Q: The target is a nicotinamide-nucleotide amidohydrolase family protein from Propionibacteriales.

Target sequence: MGKPEVDVHGLLIRRNETLATAESLTAGELAALVSGPSGASRVYLGGVITYATALKRDLLGVRAEQVVSAECAAQMAEGVRDLVKADWGLSTTGVAGPDLQEEQPVGLVYVGVASAAYTSVVRLELDIPTGEEQRALIRSAACQAAIAALAERLSAEQP

Starting binder: QMILAQKLPDKVVVRVVDDEGEVHLPEDMGLEVIIEPDDDGFIDVRVISIETGKKVANVLFPIPR

A model of the two together, with the target as the first chain:
Amino acid sequence: MGKPEVDVHGLLIRRNETLATAESLTAGELAALVSGPSGASRVYLGGVITYATALKRDLLGVRAEQVVSAECAAQMAEGVRDLVKADWGLSTTGVAGPDLQEEQPVGLVYVGVASAAYTSVVRLELDIPTGEEQRALIRSAACQAAIAALAERLSAEQP
Amino acid sequence: QMILAQKLPDKVVVRVVDDEGEVHLPEDMGLEVIIEPDDDGFIDVRVISIETGKKVANVLFPIPR
Repeated sequence: MGKPEVDVHGLLIRRNETLATAESLTAGELAALVSGPSGASRVYLGGVITYATALKRDLLGVRAEQVVSAECAAQMAEGVRDLVKADWGLSTTGVAGPDLQEEQPVGLVYVGVASAAYTSVVRLELDIPTGEEQRALIRSAACQAAIAALAERLSAEQP
Repeated sequence: QMILAQKLPDKVVVRVVDDEGEVHLPEDMGLEVIIEPDDDGFIDVRVISIETGKKVANVLFPIPR
């Protein structure tokens, strides 16, 4: 296994840009990861944990009918970007299990990435074995995928 | 290796960046790009390994109205 291929902290520093996060299933774990590097306050402004559907609607302006959806992930990322006034919004929503949500399978996760240029969504179909660690592994994998998706956008777009 | 999908006003561009920073077309790296409507109001861009048939990346973009 190699090191992480991308460094969102370094990318944001070099671009002189800021990040906000909106989390559902990852419940603050993403914020902890992106704020971990020394000097993170230069680029990470903050985020919200909109675990309840009403918070997604009331804080972030989500209008999607289903919260486990590309539409919801896009709206969460756009909403937190606007709320925090960051350059980038990064969102996570999905099914960590063990129960289904909205009749969607465990491991279905959407990651939203929003900037002034456009919003994109990554759909994940995580195939993690059923077991006592499944929920934690799904949440951790969702965080890593969110970081990778942001890094890909930062690498593709000129400041 | 990094797969970059970028939304432009009238198209989607997919590039592959190797570990040395060189940019390649997907077909030069044995990858096929499939673009289809998916989820309400989104375009699904999938990148598939030609050799294995497995999805190696995907990105969805909202369709402008």

A: Every structure and every effect on binding discussed here is computed, not measured.

Q: The binder's Phe42, on strand 5, rests against the target's helical Ala70 and Glu71. What does Phe42→Arg do?

A: Predicted affinity falls sharply, and the binder has no reliable placement. Although arginine could in principle pair with Glu71, this patch probably needs the flat, nonpolar surface of the ring.

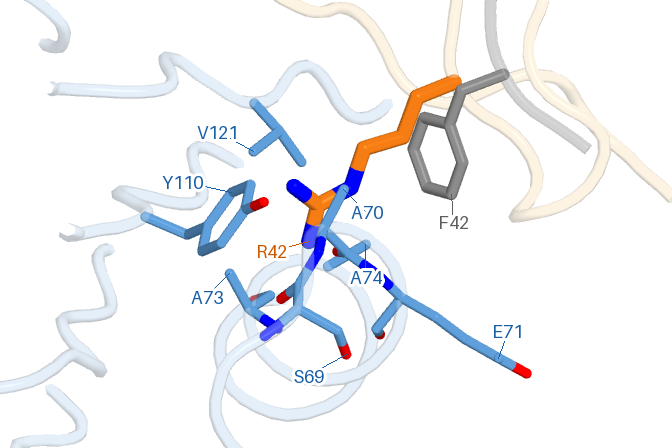
Phe42→Arg overlaid on the earlier pose, with the old side chain gray, the new one orange and target residues, including Ala70, Glu71 and Ala74, blue. Only one of the repeated predictions is pictured each time, with dashes for its possible hydrogen bonds; some don't hold up in repeat predictions, and the text doesn't count them.

Q: On the same strand, Asp44 forms a salt bridge with the target's Arg123. How does Asp44→Trp fare?

A: It ranks far worse, with no convincing bound arrangement. The charge pair is removed, and the bulky indole may also be hard to accommodate.

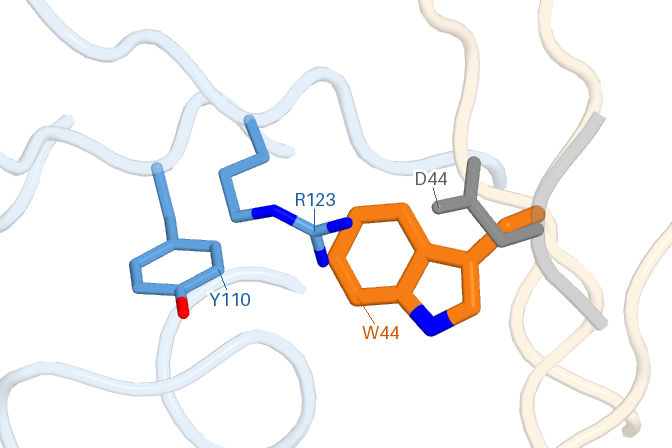
Asp44→Trp overlaid on the earlier pose, beside target Tyr110 and Arg123.

Q: Asn58, on binder strand 6, only grazes the target's Val122 and Arg123. What about Asn58→Arg?

A: That is expected to hurt a great deal. The binder's position becomes uncertain, perhaps because a long, positive side chain sits poorly beside the equally positive Arg123.

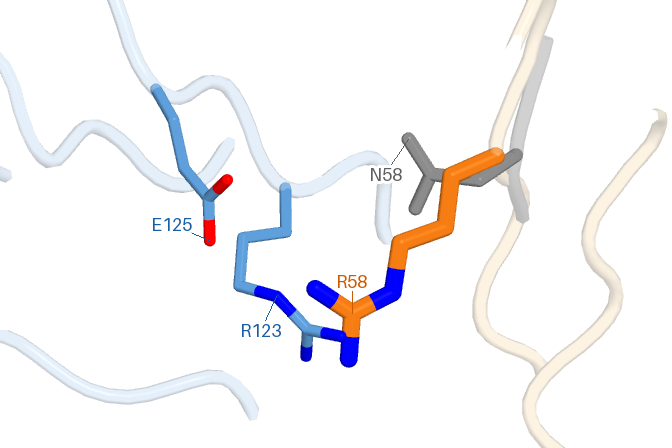
Asn58→Arg overlaid on the earlier pose, near target Arg123 and Glu125.

Q: Back at Phe42, which lies against the target's Ala70 and Glu71, what happens with Phe42→Asn?

A: The variant is far inferior by the score and cannot be placed with confidence. A small neutral amide and a long charged group both do badly here, which suggests that the loss of hydrophobic packing is their shared problem.

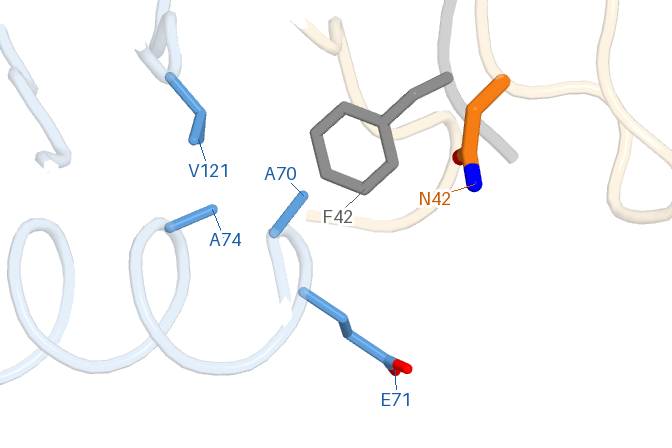
Phe42→Asn with target Ala70, Glu71, Ala74 and Val121.

Q: The binder's Asp40 sits in a loop and makes no lasting contact with the target. How does Asp40→Glu compare?

A: It ranks better and becomes the reference, so later variants carry Glu40. The glutamate keeps the charge and adds a methylene, but it makes no lasting contact either, leaving the gain unexplained.

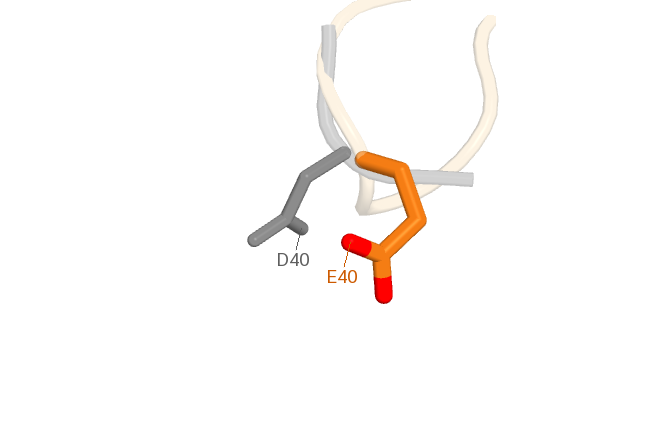
Asp40→Glu, with no target residue near enough to show.

Q: Phe61, on binder strand 6, leans on the target's Tyr118 and Ser120. What comes of Phe61→Ile?

A: Predicted affinity falls steeply, and no dependable complex emerges. Hydrophobicity alone seems insufficient: a branched isoleucine probably cannot match the reach and flat face that phenylalanine offers Tyr118.

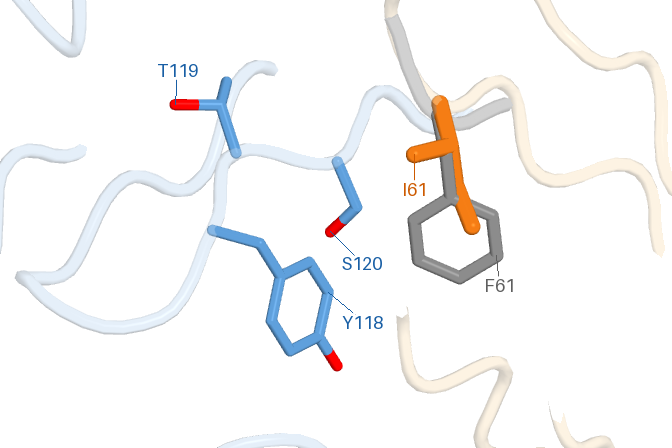
Phe61→Ile with target Tyr118, Thr119 and Ser120.

Q: On binder strand 1, Leu4 nestles against Glu152 and Ala156 in a target helix. What does Leu4→Asn do?

A: It ranks far below the reference. Asn4 holds no steady contact, the binder shifts, and its Met2 and Lys7 come away from the target's Glu152 and Tyr118, respectively. Leucine's nonpolar packing appears to help seat the whole strand.

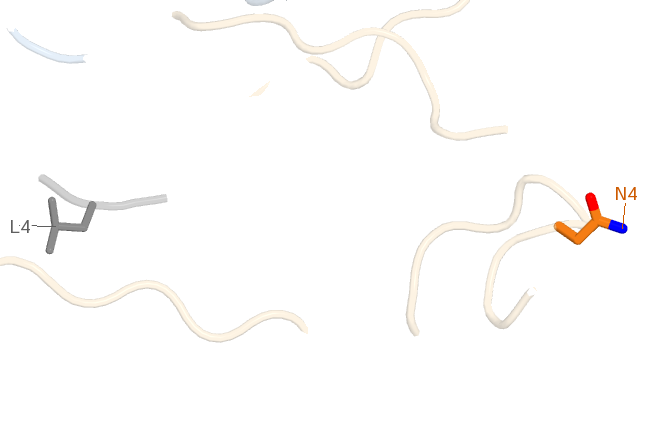
Leu4→Asn, with the old binder overlaid on the new pose and no target residue in range.

Q: Returning to Asn58 and its light touch on the target's Val122 and Arg123, how about Asn58→Tyr?

A: This is expected to hurt badly, and the binding geometry is left unresolved. Tyrosine is uncharged, so repulsion cannot account for both changes at this position. It shares a large size with arginine, hinting that there is room only for something compact.

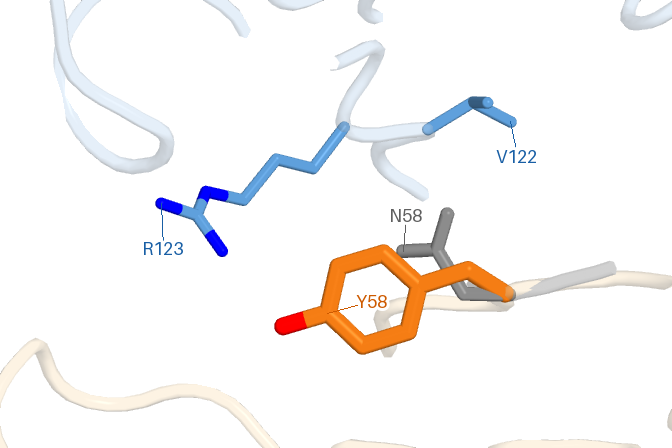
Asn58→Tyr overlaid on the earlier pose, beside target Val122 and Arg123.

Q: Ile3, on binder strand 1, just brushes the target's Glu152. What follows from Ile3→Ser?

A: Predicted affinity falls. Ser3 has no stable partner on the target, and the binder moves: Met2 and Leu4 lose the target's Glu152, while Lys7 loses its Tyr118. Isoleucine favors strand structure, so it may matter mainly by holding its neighbors in place.

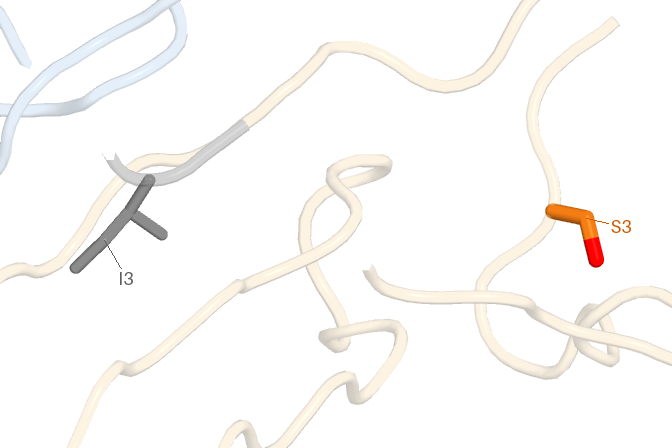
Ile3→Ser, with the old binder overlaid on the new pose and no target residue close by.

Q: The binder's Pro62, on strand 6, sits against the target's Thr119. Where does Pro62→Ala land?

A: It is much inferior by the score, with no trustworthy placement. Alanine offers less packing surface and a freer backbone than proline, and either difference could be responsible.

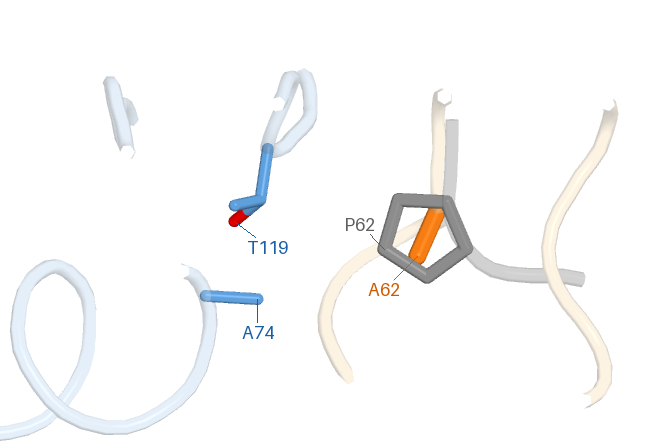
Pro62→Ala with target Ala74 and Thr119.

Q: In the reference, Gln6 on strand 1 hydrogen-bonds to the backbone of Glu157, in a target loop. What about Gln6→His?

A: It ranks worse. His6 makes no persistent contact, and the binder's Lys7 also parts from the target's Tyr118. The shorter, stiffer histidine probably cannot put a hydrogen-bonding group where glutamine does.

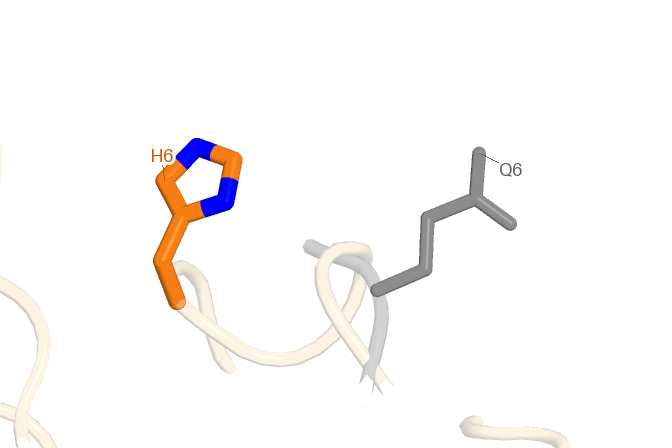
Gln6→His, with the old binder overlaid on the new pose and no target residue near enough to draw.

Q: Taking Pro62 again, with its contact to the target's Thr119, what does Pro62→Ile give?

A: A large fall in predicted affinity, and no settled position for the binder. A bigger nonpolar side chain fails to stand in for proline, just as alanine does, so the ring's particular shape or its restraint on the backbone is likely what counts.

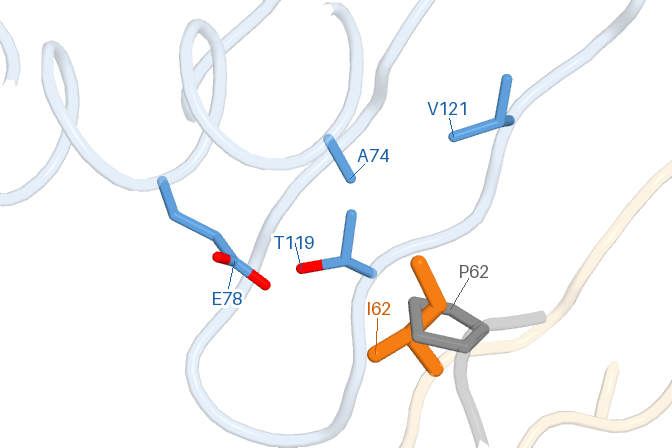
Pro62→Ile with target Ala74, Glu78, Thr119 and Val121.

Q: Val12, on binder strand 2, has no regular contact with the target. How does Val12→Ile do?

A: It is superior by the score, and the reference now carries both Glu40 and Ile12. Ile12 has no regular target contact either, and the binder's Leu60 stops packing against the target's Val121, though their backbone hydrogen bond remains. These contacts do not explain the improvement; the extra carbon might adjust packing within the binder.

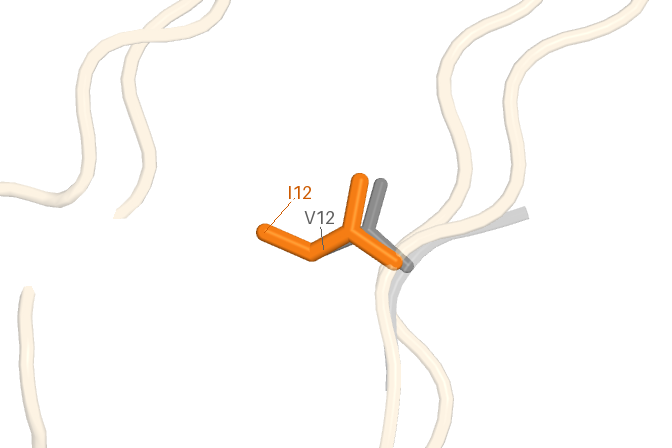
Val12→Ile, with no target residue within drawing range.

Q: In this reference, Asp44 on strand 5 no longer engages the target consistently. What is the effect of Asp44→Glu?

A: It is expected to hurt. Glu44 does form a salt bridge with the target's Arg123, and the binder's Leu4 and Leu60 gain packing on the target's Ala156 and Val121, respectively. However, the binder's Asn58 loses its packing on Arg123. The longer acid may draw that arginine out of a more useful position, so an added salt bridge need not be a net gain.

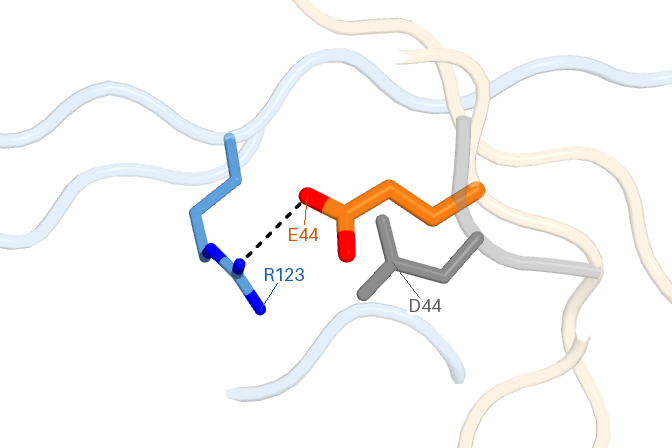
Asp44→Glu with target Arg123.

Q: Leu60, on binder strand 6, shares a backbone hydrogen bond with the target's Val121. What happens with Leu60→Phe?

A: The variant ranks far worse, and how it would sit on the target is unclear. Phenylalanine has the same backbone groups, but its larger ring may keep the two strands from coming close enough to pair.

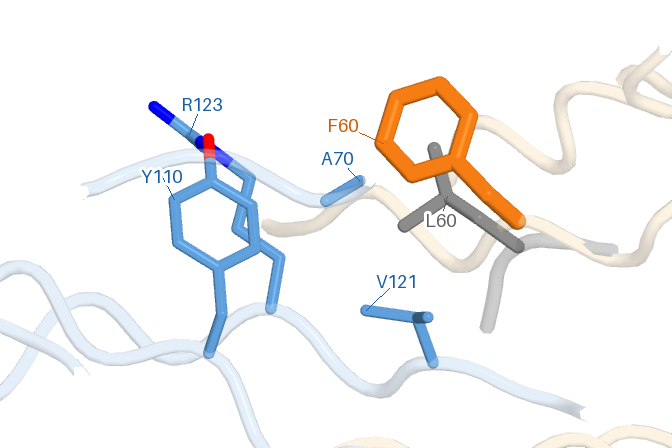
Leu60→Phe with target Ala70, Tyr110, Val121 and Arg123.

Q: Lys7, on binder strand 1, lies against the target's Tyr118. And Lys7→Glu?

A: Predicted affinity falls. Glu7 still touches Tyr118, and the binder's Gln6 now does too, so the contacts alone do not account for it. Lysine's longer hydrocarbon stretch and positive charge may suit the aromatic ring better.

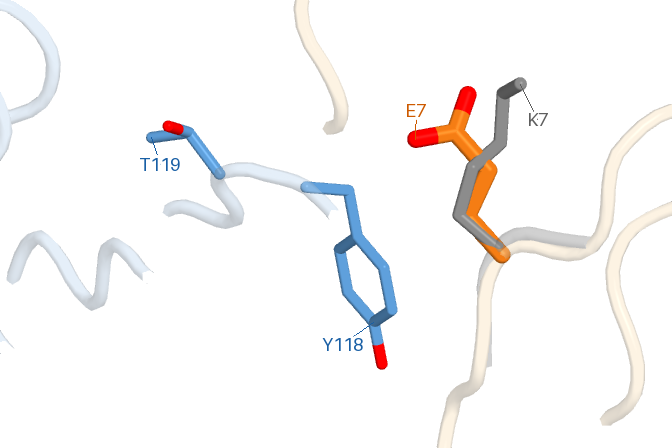
Lys7→Glu with target Tyr118 and Thr119.

Q: Ala57, on binder strand 6, has no sustained contact with the target. How does Ala57→Arg turn out?

A: Predicted affinity rises, and this variant becomes the reference. Arg57 forms a salt bridge with the target's Glu152. Its length and positive charge probably let it use a helical acid that alanine cannot reach.

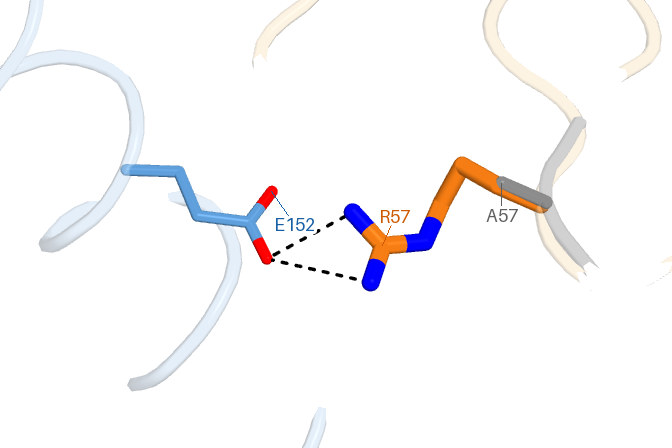
Ala57→Arg with target Glu152.

Q: Which design ranks best overall?

A: The one combining Asp40→Glu, Val12→Ile and Ala57→Arg. It ranks far better than the start, and its interface is predicted with confidence.

Its sequence: QMILAQKLPDKIVVRVVDDEGEVHLPEDMGLEVIIEPDDEGFIDVRVISIETGKKVRNVLFPIPR

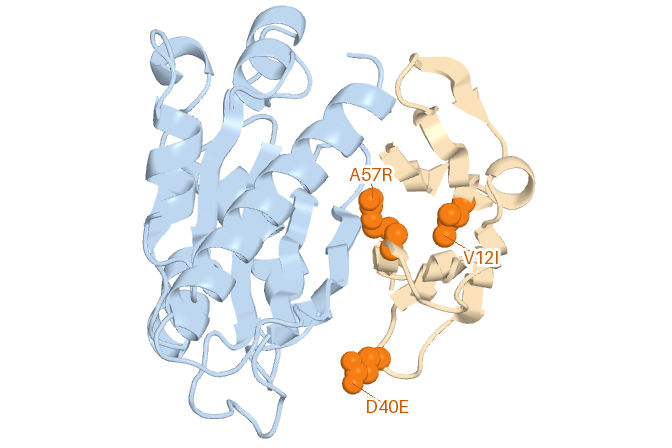
The whole final complex, with the target pale blue, the binder pale orange and the side chains that differ from the start as orange spheres.

Q: What does this target want from a binder?

A: The predictions favor a binder strand paired with a target strand, through backbone hydrogen bonds from Asn58 to the target's Arg123 and from Leu60 to its Val121. Along that binder strand, they prefer compact Asn58, aliphatic Leu60, aromatic Phe61 against the target's Tyr118 and Ser120, and rigid Pro62 against its Thr119.

Around this pairing, they favor a nonpolar ring, Phe42, on the target's Ala70, Glu71 and Ala74. On binder strand 1, hydrophobic Met2 and Leu4 cover the target's Glu152, Leu4 also meets its Ala156, and Lys7 lies on its Tyr118. Long, positive side chains complete the interface, with Arg57 pairing with the target's Glu152 and Lys55 with its Glu125, although no variant tests Lys55 or Met2. The binder's Glu40 and Ile12 are preferred without any steady target contact.

The predictions argue against polar replacements for the binder's Phe42 or Leu4, bulkier side chains at Asn58, Leu60 or Asp44, and giving up the rings of Phe61 or Pro62. Smaller but clear predicted costs come with serine in place of Ile3, histidine in place of Gln6 and a reversed charge at Lys7.